Client: The target is an LXG domain-containing protein from Lysinibacillus: MYSLSNFKLLVDKQAEIDTIHQNCDNLMQSTVTPKMDAEVNTLLDAINKKLTEQGFTITVTSTGLIAKYSESVINVDKHSKSLEECFFINLNSFAEDQVSIILDISDTMMPKISNNLDGYTEIIEQMTDTLKYAKSLEKACTEPKFIYRTQSNIVFHSAEEVVNYYFQ

The starting minibinder is: DEIDELRERLSSFKERMDELKDIYFSAAGDDNEQWKISRKMHDVKRERFDEVMDRLETADGDDQEVIFDLLLLVFQ

Co-folded model of the target and the binder:
């Protein structure tokens, strides 16, 4: 025998999650992506400033910059991943490393996903966790913060820290 | 019939959800990737939910009990 109250609760939870996901999609386009682009430019500008102060001649390219000092060449290229939460900067000829610029969601919880859900109670609990996660993600998209992460998983919170790590 | 056809489609859906769950757990340590997979799992569940609701709108009372039982498969 089915339970109308459990059915109604599933329908209501589904609709709440859909609304929050739509809000996140809107915020991703209107707020997160423009601010990520600004973070990319902040990092490239910081690299340019540091290398100029060290005597390099900078040529700005469509994908980054090339810095020359005598016969030495540093090639900094940006690559966009299709995921839009990541941006890679390759530091050729100097560090041969990549730095990812990533939306910081470390304060959010991932929903618990079970391999087995044996009834409405467990499904409702998982949807309730999903809703909590979706709301925390919506908040993070409203005031986005970014981290910088190296291939070895060293984490920085500013472009200045990245520049000091690579070019000190 | 139409309910048996729906049951078959929902059964094959479980295999797809199991694949997404495996990908989700293998992405442990990458919060942004886990977020994307979790979002995709929700979208796949929503597609099947809409399918079940469409059949519910056209079903008579006897079939409605069977269709309500199939809702559990969508949310597993």
């Amino acid at each position: 025998m089915y339970s109308l109250s459990n059915f109604k609760l599933l329908v209501d939870k589904q609709a709440e999650i859909d609304t929050i996901h739509q809000n996140c999609d809107n915020l991703m386009q209107s707020t997160v992506t423009p601010k990520m682009d600004a973070e990319v430019n902040t990092l490239l500008d910081a690299i340019n400033k540091k290398l100029t102060e060290q005597g390099f001649t900078i040529t700005v390219t469509s994908t980054g910059l090339i810095a020359k000092y005598s016969e030495s060449v540093i090639n900094v290229d940006k690559h966009s991943k299709s995921l839009e939460e990541c941006f890679f900067i390759n530091l050729n000829s100097f560090a041969e490393d990549q730095v990812s610029i990533i939306l910081d969601i470390s304060d959010t919880m991932m929903p618990k996903i079970s391999n087995n859900l044996d009834g409405y109670t467990e499904i409702i609990e998982q949807m309730t966790d999903t809703l909590k996660y979706a709301k925390s993600l919506e908040k993070a998209c409203t005031e986005p913060k970014f981290i910088y992460r190296t291939q070895s998983n060293i984490v920085f919170h500013s472009a200045e820290e990245v520049v000091n790590y690579y070019f000190q | 019939d139409e309910i048996d056809e729906l049951r078959e489609r929902l059964s094959s859906f479980k295999e797809r959800m199991d694949e997404l769950k495996d990908i989700y757990f293998s992405a442990a340590g990458d919060d942004n990737e886990q977020w994307k997979i979790s979002r995709k799992m929700h979208d796949v569940k929503r597609e099947r939910f809409d399918e079940v609701m469409d059949r519910l709108e056209t079903a008579d009372g006897d079939d409605q009990e069977v269709i309500f039982d199939l809702l559990l498969l969508v949310f597993q």

All structures and outcomes here are computed predictions, untested by experiment. What does N32L+F75L do?

Consultant: Predicted binding is far stronger, and this variant becomes the running best. The start has no reliable placement, but now the binder's Leu32 meets target Leu83, Ile102 and Ile105, while its Leu75 meets Leu10, Ile123 and Met127. Both hydrophobic patches plausibly suit leucine, though neither swap is isolated.

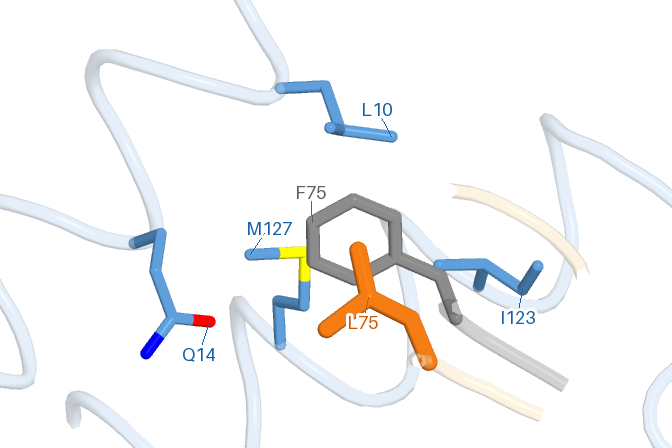
F75L beside target Leu10, Ile123 and Met127, with the old side chain gray, the new orange and target residues blue. Dashes in these pictures mark polar contacts in a single prediction; the description keeps to bonds found in a majority of the models.

Client: What about F25E+R39Y?

Consultant: Predicted affinity falls. Binder Phe25 rests against target Ile113 and Asn115, whereas glutamate only grazes Ile113. Binder Tyr39 hydrogen-bonds to target Asp25 and the His21 backbone, but gives up arginine's salt bridge to Asp25. Either loss could matter.

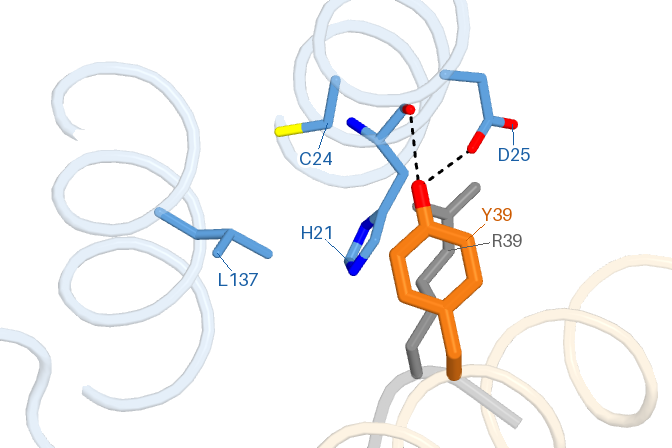
R39Y with target His21 and Asp25.

Client: And S38Y+H42Y+E57V?

Consultant: The modelled interaction gets stronger, making this the running best. In the binder's second helix, Ser38 hardly reaches target Pro111; tyrosine lies against it and hydrogen-bonds to Thr130. Binder Tyr42 stays against target Ile17 and His21, with hydrogen bonds to Gln14 and Asp18 instead of histidine's to Asp18 and His21. Binder Val57 merely brushes target Phe7. The larger, polar-tipped rings may explain the gain, but the credit is shared.

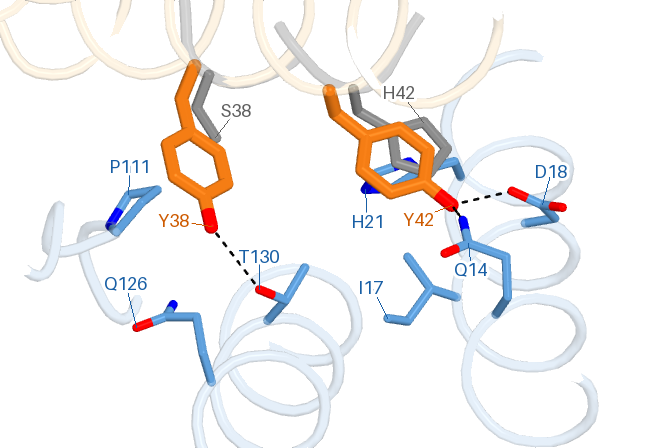
H42Y and S38Y among target Gln14, Asp18, His21, Pro111 and Thr130.

Client: How does D31N+V66A fare?

Consultant: Predicted binding is essentially unchanged, so the running best stays. Binder Asn31 keeps aspartate's contacts with target Ile105 and Met110 and adds a hydrogen bond to the Ile105 backbone. Binder position 66 has no lasting target contact either way.

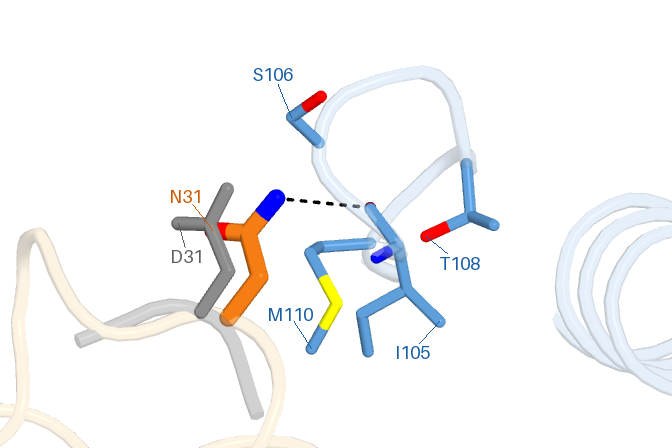
D31N near target Ile105 and Met110.

Client: And D31N+W35A?

Consultant: Predicted affinity rises, and both swaps join the running best. Binder Trp35 touches target Ile105, Met110, Pro111, Tyr133 and Leu137, while alanine makes only glancing contact. Yet binder Asn31 now hydrogen-bonds to the backbone of target Ile105, Ser106 and Thr108, and binder Lys36 gains a salt bridge to target Glu84. Since D31N brings no gain alongside V66A, removing the bulky ring may be what lets the amide settle against this loop.

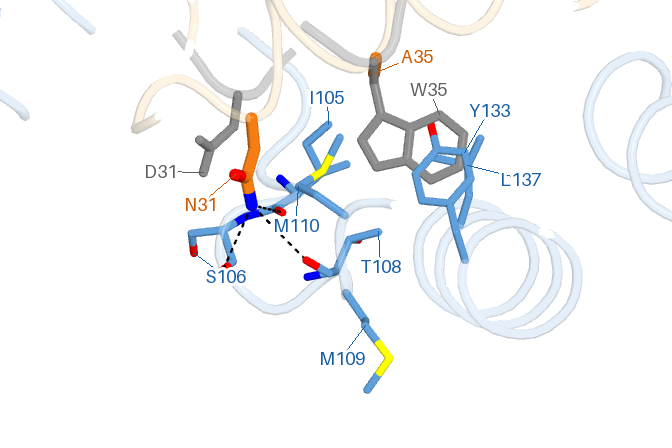
W35A and D31N by target Ile105, Ser106, Thr108 and Tyr133.

Client: What happens with M41R+L72T?

Consultant: Predicted binding is much weaker, and the binder has no dependable placement. In the running best, its Met41 touches target Ile113, and its Leu72 touches Tyr120 and Ile123. A charge and a small polar side chain probably suit these nonpolar surfaces poorly.

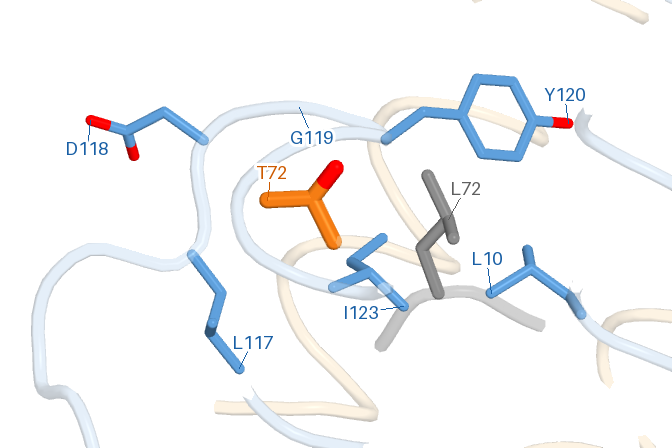
L72T near target Tyr120 and Ile123.

Client: What about L32F+A35K?

Consultant: Predicted affinity holds about level, so neither is kept. Binder Phe32 retains target Ile102 but trades Leu83 for Glu84. Binder Lys35 reaches target Ile105 and Leu137, while its neighbour Lys36 loses target Ser82. Gains and losses may cancel.

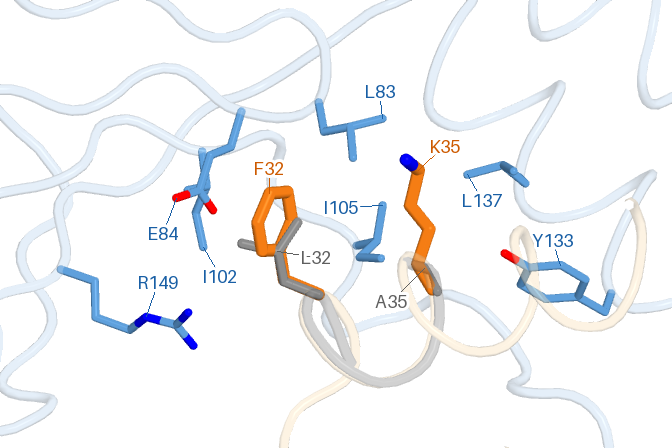
L32F and A35K among target Leu83, Glu84, Ile102, Ile105 and Leu137.

Client: And A35L+L75Q?

Consultant: The modelled interaction gets far weaker. Binder Leu35 adds contact with target Leu83, Ile105, Tyr133 and Leu137, but binder Asn31 loses its bonds to target Ser106 and Thr108. In the binder's third helix, Gln75 hydrogen-bonds to target Gln14 and leaves Leu10. Crowding near the loop, or an amide in a hydrophobic patch, could be responsible.

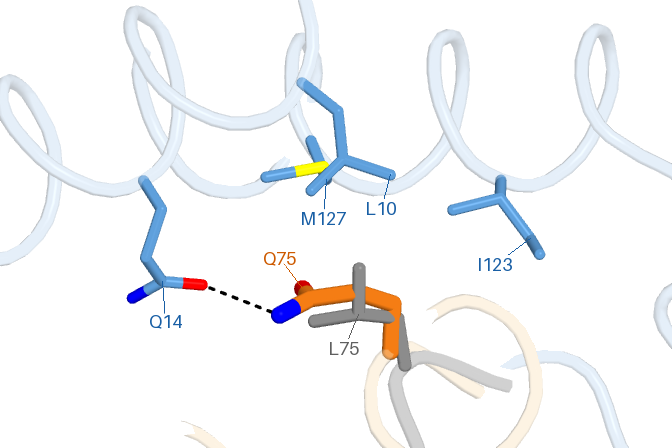
L75Q with target Leu10, Gln14, Ile123 and Met127.

Client: How about R39L+L75S?

Consultant: Predicted binding is reduced. Leucine at binder position 39 cannot form the salt bridge to target Asp25 and only skims His21 and Leu83. Binder Ser75 keeps target Leu10 but loses Ile123, presumably being too short to span the patch.

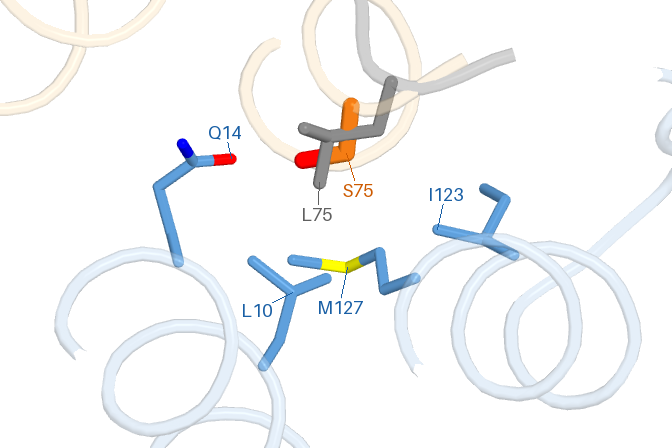
L75S near target Leu10 and Ile123.

Client: And F25I+Q34V?

Consultant: Predicted affinity drops. Binder Ile25 scarcely reaches target Ile113 and Asn115, where phenylalanine sits snugly. Binder Val34 makes firmer contact with target Met110 than glutamine does, but binder Asn31 loses Met110 and its bond to Thr108. As with F25E, the missing ring is a plausible cause.

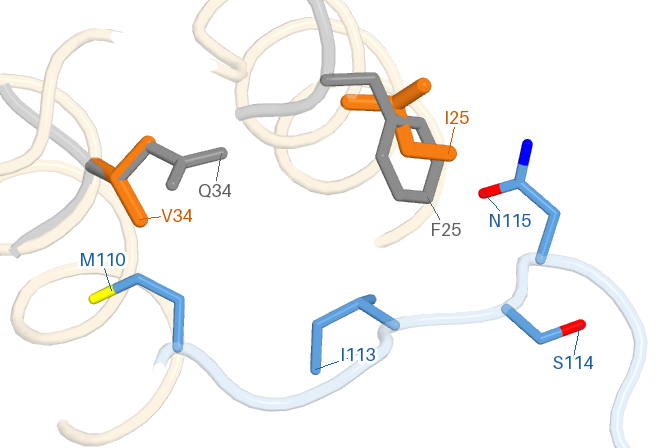
F25I and Q34V beside target Met110, Ile113 and Asn115.

Client: What does Y38F+R39Y+Q64K give?

Consultant: Much weaker predicted binding, with no trustworthy arrangement of the complex. Binder Tyr38, normally against target Pro111, Ile113, Thr130 and Tyr133, loses its hydroxyl, and binder Arg39 loses the charge that pairs with target Asp25. Binder Gln64 has no persistent contact to lose. The damage cannot be assigned to one swap.

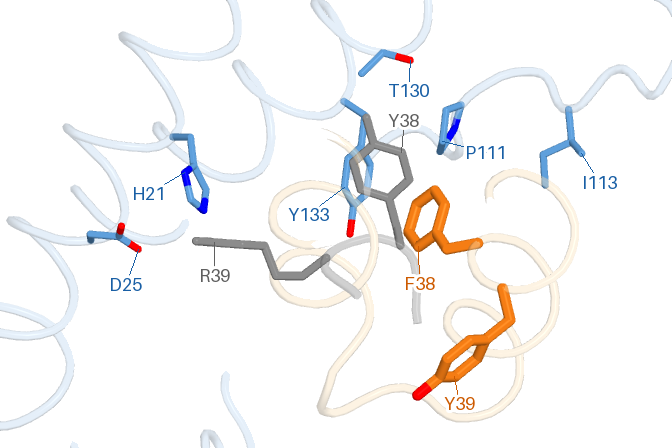
Y38F and R39Y with target Asp25, Pro111, Thr130 and Tyr133.

Client: And Y24D+K36R+Q76I?

Consultant: Predicted affinity falls sharply. Binder Tyr24 covers target Pro111 and Ile113 and bonds to the Pro111 backbone; aspartate does neither. Binder Arg36 preserves the salt bridge to target Glu84 but approaches the like-charged Lys81. At the binder's tip, Ile76 gives up glutamine's contacts with target Leu117 and Ile123 for a backbone hydrogen bond to Gln14. Each could contribute.

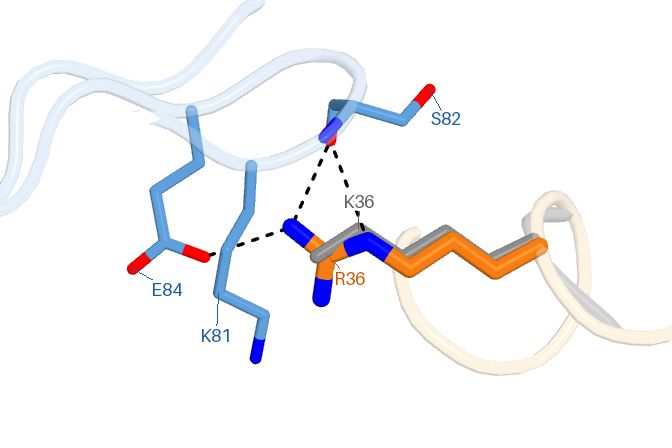
K36R among target Lys81, Ser82 and Glu84.

Client: What about L32M+A35V+F68Y?

Consultant: The modelled interaction gets weaker. Binder Met32 and Val35 touch more of the target around Ile105, yet binder Asn31 loses its hydrogen bonds to that loop's backbone. Binder Tyr68 keeps target Phe7 and Leu10 and gains Tyr2, but loses Met1, Asn6 and Tyr120. The added contacts apparently fail to repay these losses.

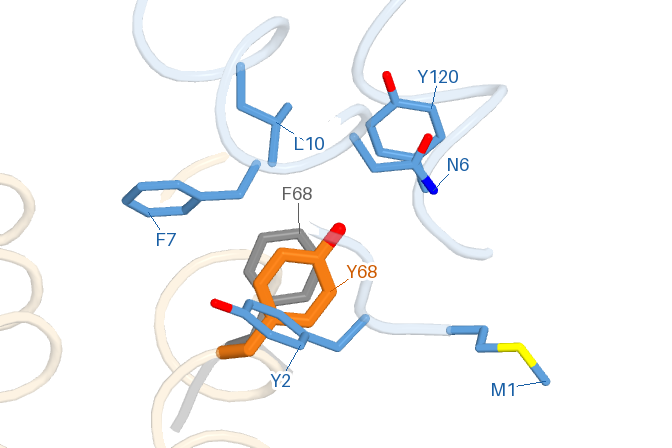
F68Y near target Tyr2, Phe7, Leu10 and Tyr120.

Client: How does F25T+A35K+L75I fare?

Consultant: Predicted binding is greatly reduced, leaving the binder's position uncertain. Lysine at binder position 35 is tolerated alongside L32F, so suspicion falls more on removing the ring from target Ile113, or on isoleucine's different branching against target Leu10 and Ile123.

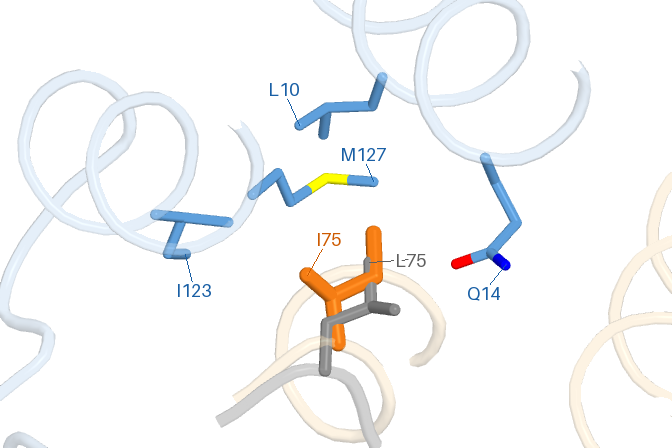
L75I with target Leu10 and Ile123.

Client: And F68M+D69Y?

Consultant: Predicted affinity falls steeply, and no convincing complex emerges. Binder Phe68 spans target Met1, Asn6, Phe7, Leu10 and Tyr120, which flexible methionine may cover poorly. Binder Asp69 makes no regular target contact, so contacts cannot reveal its part.

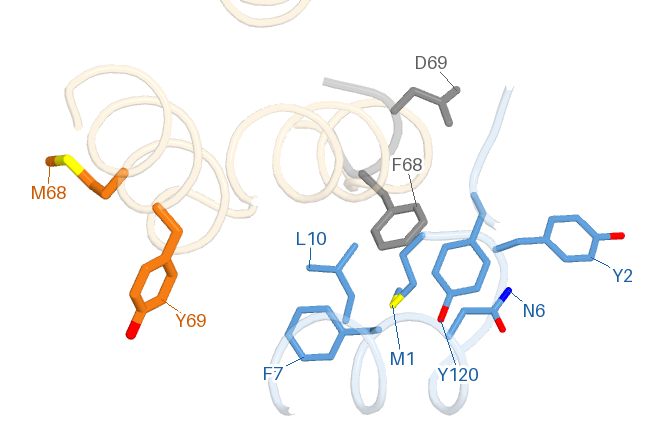
F68M and D69Y, overlaid on the earlier design's pose, near target Phe7, Leu10 and Tyr120.

Client: What about F25N+L32N+R39K?

Consultant: The modelled interaction gets much weaker, again without a reliable placement. Asparagines replace the binder's hydrophobic side chains facing target Ile113 and the Leu83/Ile102 patch, probably a poor match. Binder Lys39 keeps the positive charge, but whether it reaches target Asp25 is unknown.

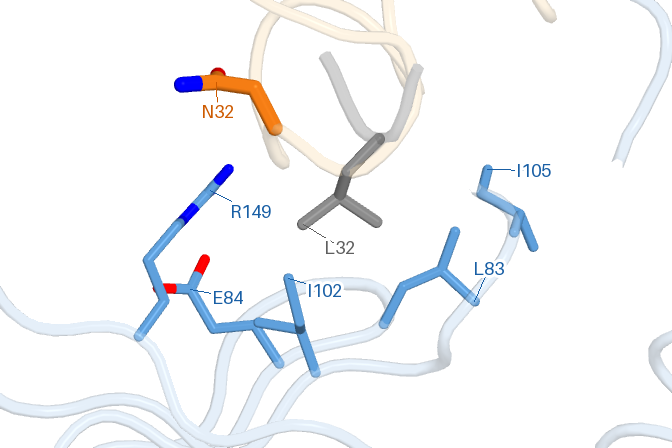
L32N, overlaid on the earlier design's pose, near target Leu83 and Ile102.

Client: Which design is best overall?

Consultant: The one carrying D31N+L32 in place of the starting Asp31 and Asn32, together with W35A+S38Y+H42Y+E57V+F75L. Its predicted binding is far stronger than the start's, with a confidently modelled interface: DEIDELRERLSSFKERMDELKDIYFSAAGDNLEQAKIYRKMYDVKRERFDEVMDRLVTADGDDQEVIFDLLLLVLQ

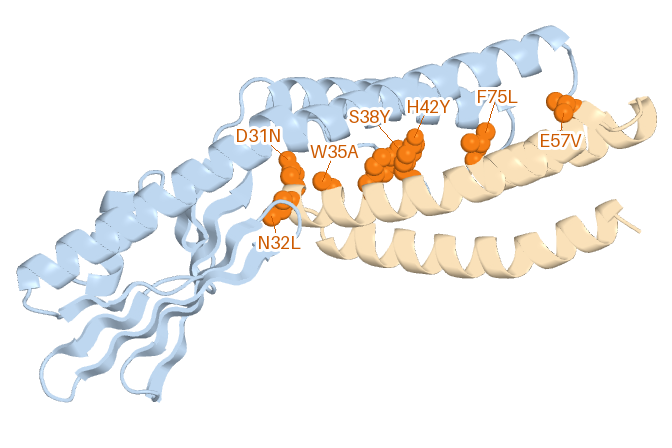
The final complex, target pale blue and binder pale orange, with side chains that differ from the start as orange spheres.

Client: What does this target want from a binder?

Consultant: The predictions favor nonpolar cover in several places: binder Leu32 on target Leu83 and Ile102; binder Tyr24, Phe25, Tyr38 and Met41 around target Ile113; and binder Phe49, Phe68, Leu72 and Leu75 across target Phe7, Leu10, Tyr120 and Ile123.

They also favor matched polar partners: binder Asn31 against the target's Ile105–Thr108 backbone, with small Ala35 nearby; binder Tyr42 and Arg46 at target Asp18; and salt bridges from binder Asp30, Lys36 and Arg39 to target Arg149, Glu84 and Asp25, respectively.

They disfavor polar replacements in the hydrophobic patches, removing the rings at binder positions 24, 25 or 68, losing Arg39, and added bulk that disturbs Asn31. Because the swaps come in groups, these preferences for individual positions remain inferences.